# Shaping a minibinder against an Anaerococcus glutaredoxin-related protein

The target is a glutaredoxin-related protein from Anaerococcus.

Target sequence: MGKIEIFVSDKCPDCTLIMADYDKNPDKYKGVSFYNITDSMANLKRFLYFRDRLEGFGEVKEAARVGVPCKVIDEKEVEFL

Starting binder: MSELERQVRRLEAEFPDDEQRRVARVLFLLYHRALGIDAEEFARRFREALRRAEEAGSEEDPMDRAFESLIEELDALLR

Folding the sequences together gives this model.
């Protein structure tokens, strides 16, 4: 399994369902790094690293959207959840 | 270009420091989505949070303190 990093914010209503799923189903997310970008500056900086570099964020940035919830795969690809 | 995209660009012009600009962009979008405030009002809140963080004289990075303050403020307003 490749490296999976999920980014959310507890200040974004779009993330409510996946954050609840994460809390209730820890085995489902075994091996997945889960970042609440509004929990710490470190988490936000990790998210910004990808948001500023991955092509998959292009449309999100043009639409003036934050881009959470999302999944970053192998530090190369982003999927929006 | 959308109105929100125009506001993001105005916000970016107010923060010449790269780290401040990148953080402000994302926090503004969260604040705008949650509270409907515009870029000018958010920039005012961000600068105030930075000013308070610098005045505190803490060993913590003023940016980190400002971030925490803004998140706490957002939390309080969403309750």
């Amino acid at each position: 399994m490749g490296k999976i990093e999920i980014f959310v914010s507890d200040k974004c209503p779009d993330c409510t369902l996946i954050m609840a799923d994460y809390d209730k189903n820890p085995d489902k997310y075994k091996g997945v790094s889960f970042y609440n970008i509004t929990d710490s500056m470190a988490n936000l900086k990790r998210f910004l690293y990808f948001r500023d570099r991955l092509e998959g964020f292009g449309e999100v940035k043009e639409a003036a959207r934050v881009g959470v919830p999302c999944k970053v795969i192998d530090e190369k690809e982003v999927e929006f959840l | 270009m959308s109105e929100l995209e125009r506001q993001v660009r105005r916000l970016e012009a107010e923060f010449p420091d790269d780290e401040q600009r990148r953080v402000a962009r994302v926090l503004f979008l969260l604040y705008h989505r949650a509270l409907g405030i515009d870029a000018e009002e958010f920039a005012r809140r961000f600068r105030e949070a930075l000013r308070r963080a610098e005045e505190a004289g803490s060993e913590e990075d003023p940016m980190d303190r400002a971030f925490e303050s803004l998140i706490e403020e957002l939390d309080a307003l969403l309750r």

Every structure and binding outcome here comes from computation, and none has been measured.

## Step 1: F67H

Problem: Binder Phe67, on helix 4, rests against target Thr38, Ser40, Met41 and Leu44. Does F67H leave predicted affinity intact?

Solution: Predicted affinity actually increases, and this variant becomes the working design. His67 keeps those contacts and hydrogen-bonds to the backbone of target Ile37, while binder Leu27 reaches target Leu44. A polar ring probably suits this partly polar patch.

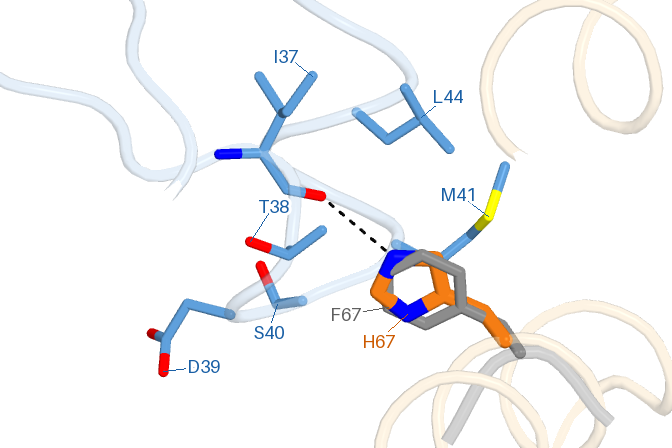
F67H, with the old side chain gray, the new one orange and target residues, including Ile37 and Met41, blue. Throughout, dashed lines are the polar contacts of just the one model drawn; the text follows the consensus of the predictions, so the two can differ.

## Step 2: L29Y

Problem: Binder Leu29, on helix 2, lies along the target loop of Ala64, Arg65 and Val66. Would the L29Y variant lose grip?

Solution: Yes, its modelled grip loosens sharply, so Leu29 stays. Tyrosine touches the same loop, but binder Leu27 leaves target Leu44. The larger ring may nudge the helix out of place.

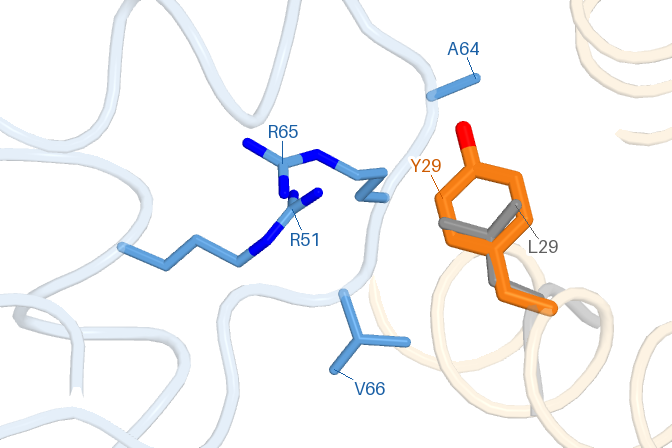
L29Y beside target Ala64, Arg65 and Val66.

## Step 3: L30M

Problem: Binder Leu30, on helix 2, contacts target Val66. Would you keep the L30M variant or drop it?

Solution: Drop it; predicted binding suffers badly. Methionine also reaches target Ile37 and Thr38, but packing against target Asp52 and Leu44 is lost elsewhere. The long, flexible chain may fit at its neighbors' expense.

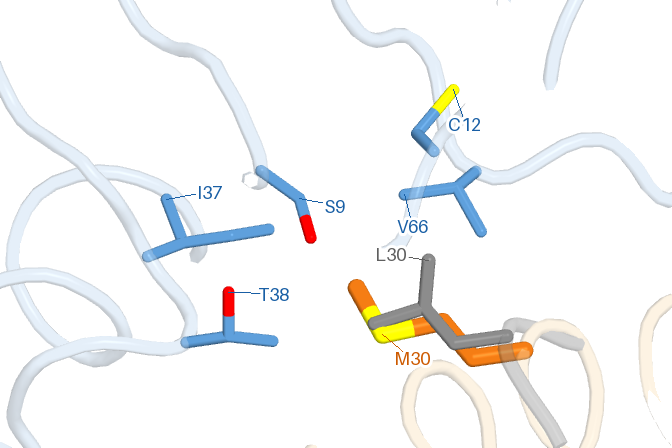
L30M near target Ile37, Thr38 and Val66.

## Step 4: R22L/L30M/L74G/D75L

Problem: Binder Arg22 forms a salt bridge with target Asp52, and binder Leu30 meets target Val66. On helix 4, Leu74 and Asp75 hold target Lys11 by packing and charge, respectively. Does R22L/L30M/L74G/D75L show enhanced affinity over the working design?

Solution: No, predicted affinity is greatly diminished, and the set is discarded. No reliable bound arrangement emerges. Removing salt bridges could contribute, but L30M is already damaging alone.

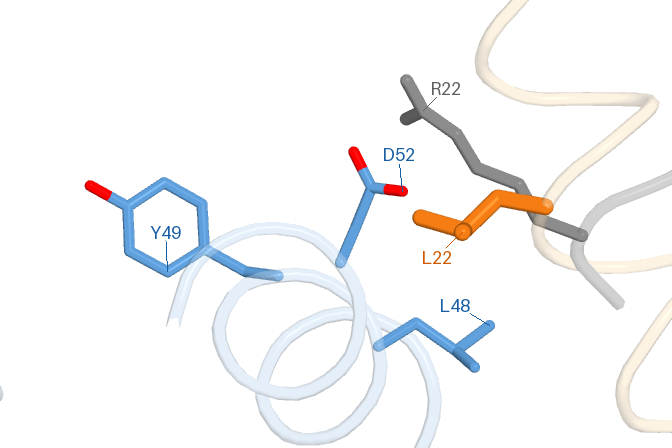
R22L with target Leu48, Tyr49 and Asp52.

## Step 5: E5K/L27K/D64E/D75Y

Problem: Binder Glu5, on helix 1, grazes target Glu62 through Ala64. Binder Leu27, Asp64 and Asp75 meet target Leu44, Met41 and Lys11, respectively. Is E5K/L27K/D64E/D75Y an upgrade or a downgrade?

Solution: A large predicted downgrade, so nothing carries forward. Binder Lys5 hydrogen-bonds to the backbone of target Glu62, and binder Tyr75 to target Lys11, but the salt bridges to target Lys11 and Asp14 disappear. Placing the new Lys27 against hydrophobic target Leu44 may add to the cost.

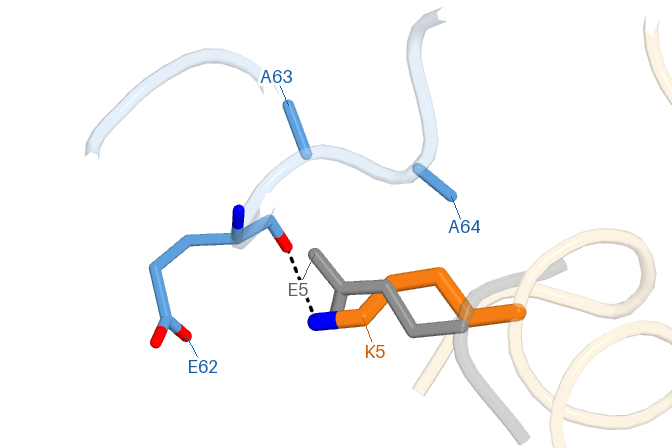
E5K beside target Glu62, Ala63 and Ala64.

## Step 6: E48A

Problem: Binder Glu48, on helix 3, has no lasting contact with the target. Gain, loss or no change from E48A?

Solution: Essentially no change in predicted binding, and Glu48 stays. Alanine also remains clear of the target, which likely explains the indifference.

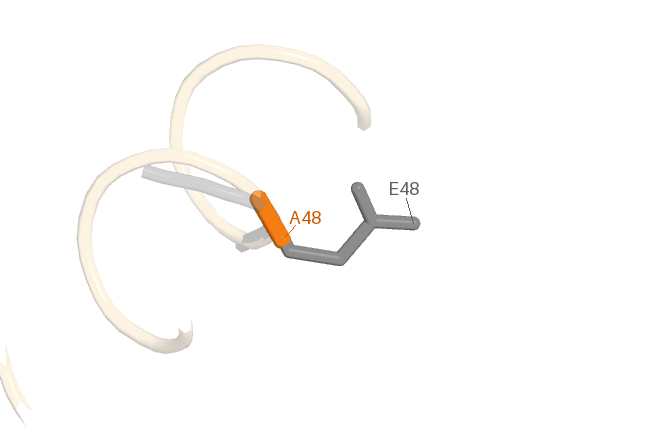
E48A, with no target residue near enough to draw.

## Step 7: R22H

Problem: Binder Arg22, on helix 2, leans on target Asp52 and pairs with its charge. Does R22H leave affinity intact?

Solution: Yes, predicted affinity is about the same, and the working design keeps arginine. Histidine hydrogen-bonds to target Asp52 and touches both it and target Leu48, apparently making up for the salt bridge.

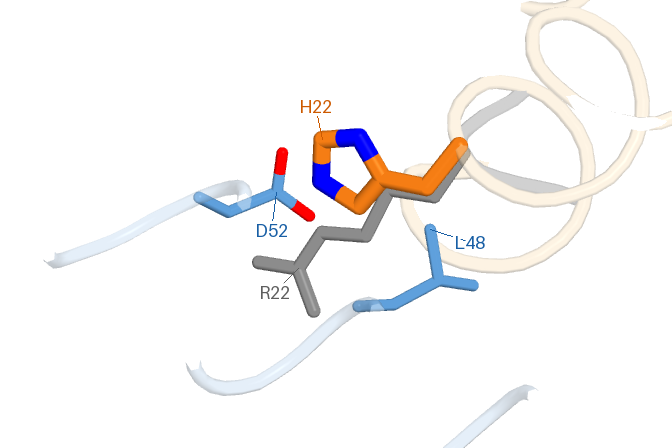
R22H facing target Leu48 and Asp52.

## Step 8: E5R/V23A/R33N/H67F

Problem: Binder Glu5 skims target Glu62, and binder Val23 sits on target Met41 and Leu44. Binder Arg33 engages target Pro13 and Asp14, while binder His67 bonds to target Ile37. Would E5R/V23A/R33N/H67F lose grip?

Solution: No, its computed grip stays about level, and the working design stands. Binder Arg5 gains a salt bridge to target Glu62, while Ala23 and Asn33 hardly reach the target and Phe67 packs without the hydrogen bond. The gain may offset the losses, though this step cannot separate them.

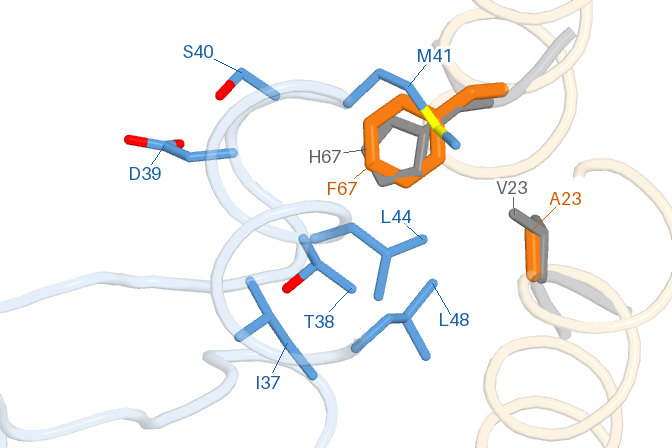
H67F and V23A around target Thr38, Met41 and Leu44.

## Step 9: H67L

Problem: Binder His67 bonds to the backbone of target Ile37 and covers target Thr38, Ser40, Met41 and Leu44. Would you keep H67L or drop it?

Solution: Drop it; predicted binding suffers. Leucine retains only target Met41, which loses contact with binder Val23 and Met63. A flat ring, whether histidine or phenylalanine, seems to cover this surface better.

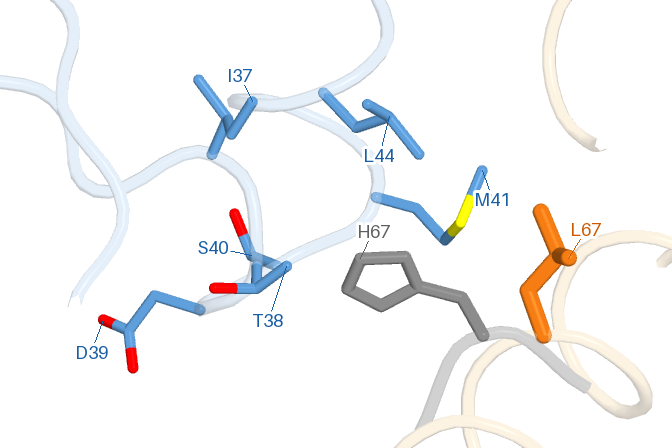
H67L beside target Ile37 through Met41, and Leu44.

## Step 10: L27G

Problem: Binder Leu27, on helix 2, makes a hydrophobic contact with target Leu44. Does L27G show enhanced affinity over the working design?

Solution: No, predicted affinity is diminished, so leucine remains. Glycine loses the contact, and binder His67 loses its hydrogen bond. Both the missing side chain and glycine's tendency to destabilize helices may matter.

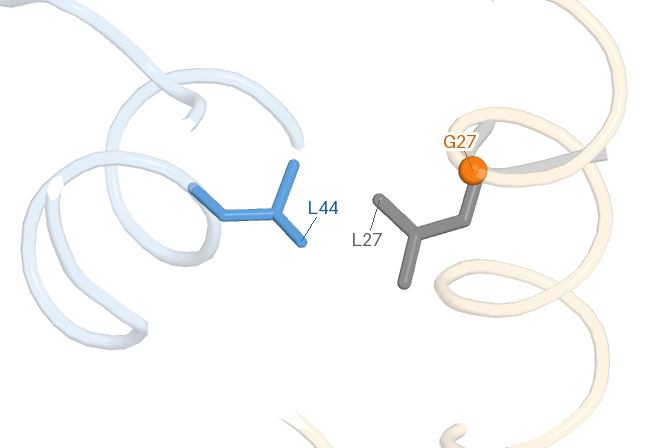
L27G opposite target Leu44.

## Step 11: L74Q

Problem: Binder Leu74, on helix 4, lies against target Lys11. Is L74Q an upgrade or a downgrade?

Solution: A steep predicted downgrade, and it is rejected. Glutamine finds no stable target partner, and the hydrogen bond from binder His67 goes too. Leucine probably suits the hydrocarbon stem of the lysine and may help seat helix 4.

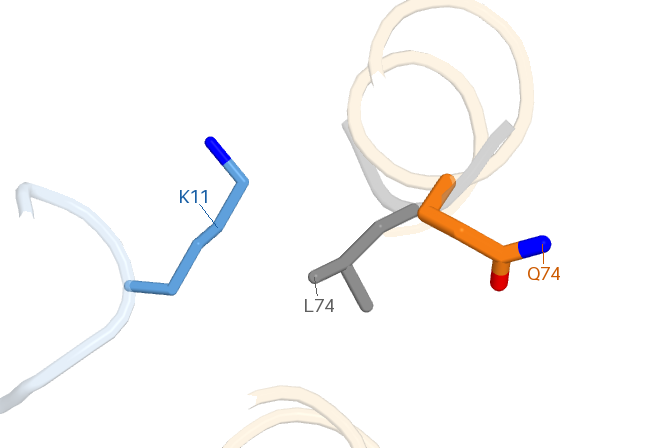
L74Q next to target Lys11.

## Step 12: E19I/R33Y/D64E/D75N

Problem: Binder Glu19, Arg33 and Asp75 form salt bridges with target Lys45, Asp14 and Lys11, respectively, and binder Asp64 touches target Met41. Gain, loss or no change from E19I/R33Y/D64E/D75N?

Solution: A heavy loss in predicted binding, so the set is dropped. Binder Ile19 disengages, while Glu64 keeps the old contact. Binder Tyr33 and Asn75 hydrogen-bond to the target's Ala64 backbone and Lys11, respectively. These neutral bonds may be poor substitutes for charge pairs.

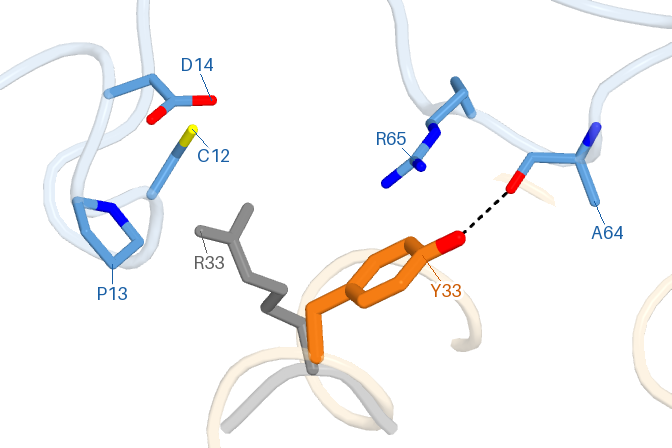
R33Y among target Pro13, Asp14 and Ala64.

## Step 13: R22F

Problem: Binder Arg22 offers a positive charge to target Asp52. Does R22F leave affinity intact?

Solution: No, predicted affinity drops steeply, and arginine stays. The binder cannot be placed on the target with confidence, so there are no new contacts to read. Unlike arginine and histidine, phenylalanine has no side-chain hydrogen bond to offer the aspartate, which is a plausible cause.

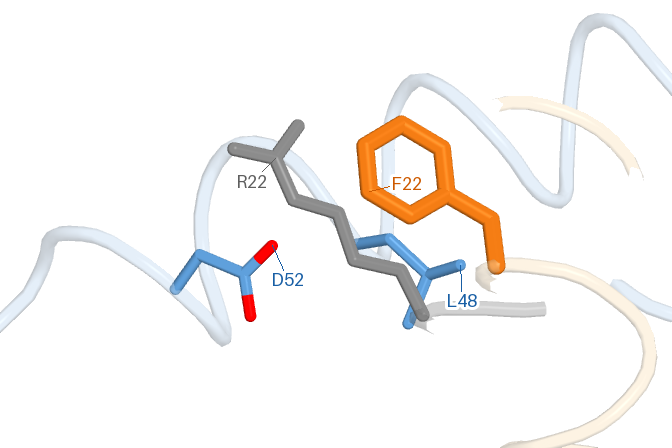
R22F with target Leu48 and Asp52.

## Step 14: V23E/M63I/H67K/D75W

Problem: Binder Val23, Met63 and His67 gather around target Met41, and binder Asp75 pairs with target Lys11. Would V23E/M63I/H67K/D75W lose grip?

Solution: Yes, its expected grip is far looser, and the set is discarded. The prediction settles on no dependable complex. Charges beside hydrophobic target Met41 and Leu44 are a likely liability, but no single replacement can be blamed.

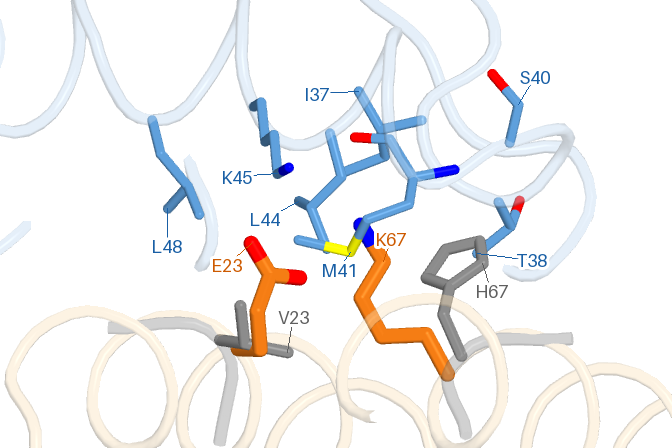
H67K and V23E, laid onto the earlier design's pose, near target Met41 and Leu44.

## Step 15: E19D/V26L/D61S/I71Q

Problem: Binder Glu19 pairs with target Lys45, which binder loop residue Asp61 only brushes. Binder Val26 contacts target Leu44 and Arg51, and binder Ile71 contacts target Thr38. Would you keep E19D/V26L/D61S/I71Q or drop it?

Solution: Drop it; predicted binding suffers greatly. Binder Leu26 adds target Phe47, Leu48 and Val66, and binder Gln71 bonds to the backbone of target Thr38. However, the binder's Asp19 and Ser61 hold nothing, and His67 loses its hydrogen bond. Extra bulk at position 26 may disturb the wider fit.

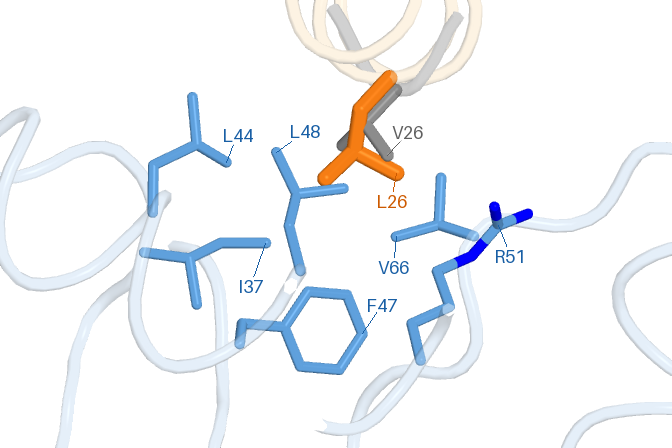
V26L amid target Leu44, Phe47, Leu48, Arg51 and Val66.

## Step 16: E5L/L27F/L30E/R33P

Problem: Binder Glu5 sits just off target Ala64, binder Leu27 and Leu30 meet target Leu44 and Val66, and binder Arg33 holds target Pro13 and Asp14. Does E5L/L27F/L30E/R33P show enhanced affinity?

Solution: No, predicted affinity is diminished, and none is adopted. Binder Leu5 reaches target Ala64, and binder Glu30 hydrogen-bonds to target Ser9 and Thr38, but the new Phe27 and Pro33 lose touch. The missing salt bridge and a proline in helix 2 may outweigh the additions.

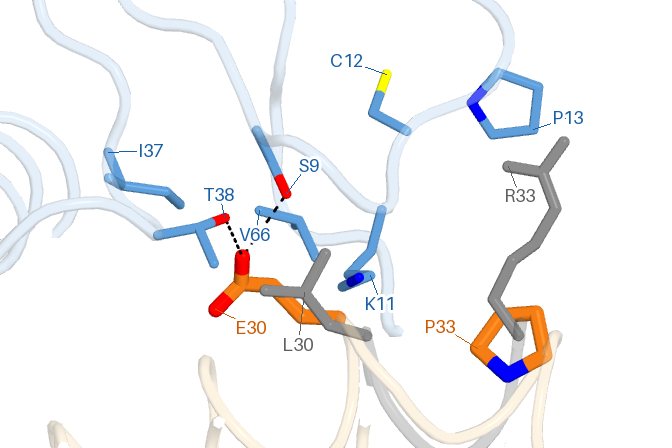
L30E and R33P near target Ser9, Pro13, Thr38 and Val66.

## Step 17: L4Y/E5D/L27I/D75S

Problem: Binder Leu4 rests on target Ala64, with binder Glu5 hovering nearby. Binder Leu27 meets target Leu44, and binder Asp75 pairs with target Lys11. Is L4Y/E5D/L27I/D75S an upgrade or a downgrade?

Solution: A major predicted downgrade, leaving the working design unchanged. The binder's Tyr4 and Ile27 keep their partners, Asp5 has none, and Ser75 hydrogen-bonds to target Lys11. As in steps 5 and 12, the salt bridges to target Lys11 and Asp14 vanish together, a possible common cause.

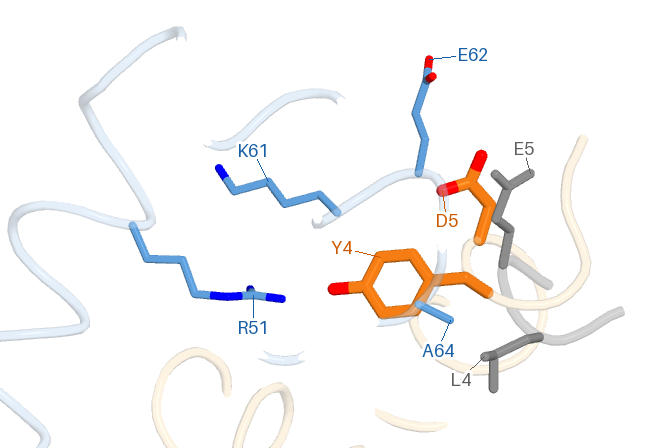
L4Y and E5D near target Glu62 and Ala64, with the old binder laid onto the new pose.

## Step 18: L27A

Problem: Binder Leu27 reaches from helix 2 to target Leu44. Gain, loss or no change from L27A?

Solution: A loss in predicted binding, so Leu27 stays. Alanine falls short of the target, and binder His67 lets go of target Ile37, Thr38 and Ser40. Because alanine favors helices yet loses ground as glycine does, missing bulk is the likelier explanation for both.

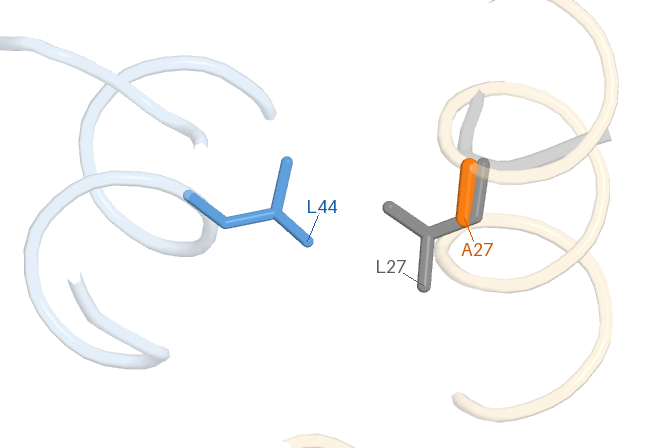
L27A across from target Leu44.

## Step 19: L4Q/E5Q/L30I/R65L

Problem: Binder Leu4 touches target Ala64, binder Glu5 grazes target Glu62, and binder Leu30 meets target Val66. The binder's own Arg65, on helix 4, has no regular target partner. Does L4Q/E5Q/L30I/R65L leave affinity intact?

Solution: Predicted affinity actually increases, and the whole set enters the working design. Binder Gln4 and Gln5 hydrogen-bond to the backbones of target Ala64 and Glu62, respectively. Binder Ile30 contacts target Lys11, Ile37, Thr38 and Val66, while binder Leu65 stays off the interface.

Elsewhere, binder Tyr31 and Leu78 take over from Leu74 against target Lys11, and binder Asp61 pairs with target Lys45. Binder His67 gives up target Ile37 and Thr38. The backbone bonds and compact isoleucine plausibly help, but no replacement here is tested alone.

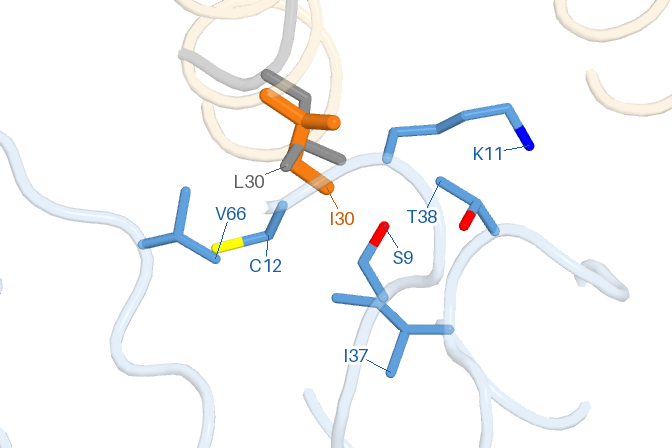
L30I among target Lys11, Ile37, Thr38 and Val66.

## The resulting design: L4Q/E5Q/L30I/R65L/F67H

The best design combines steps 1 and 19. It is predicted to bind better than the start, and its interface is modelled with confidence.

Final sequence: MSEQQRQVRRLEAEFPDDEQRRVARVLFLIYHRALGIDAEEFARRFREALRRAEEAGSEEDPMDLAHESLIEELDALLR

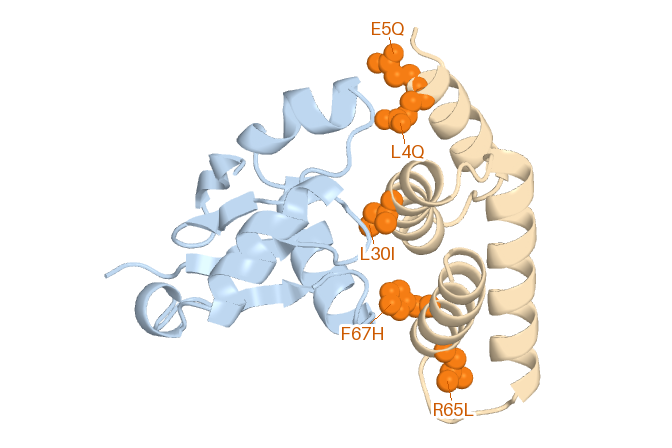
The whole final complex, with the target pale blue, the binder pale orange and side chains that differ from the start as orange spheres.

## What this target wants from a binder

The predictions favor a center of modestly sized hydrophobic side chains on helix 2. Binder Val23, Val26 and Leu27 cover the target's Met41, Leu44 and Leu48, while binder Leu29 and Ile30 meet the loops bearing target Val66 and Thr38. Shape seems to matter more than reach: tyrosine at 29, methionine at 30, and glycine or alanine at 27 all fare worse.

On helix 4, they favor a ring at binder position 67 beside target Met41. Histidine leads in direct comparisons, although its hydrogen bond is absent from the final design. Target Lys11 is best served by the charge of binder Asp75 with hydrophobic packing nearby.

Around the rim, they favor polar partners: arginine or histidine at binder position 22 for target Asp52 and, as part of a combined change, glutamines at 4 and 5 for the target backbone. Binder Arg33 pairs with target Asp14, though one combination gives it up without a net penalty. The computed results argue against phenylalanine at 22 and glutamine at 74. More tentatively, they warn against charges in the hydrophobic center and against losing the salt bridges to target Lys11 and Asp14 together.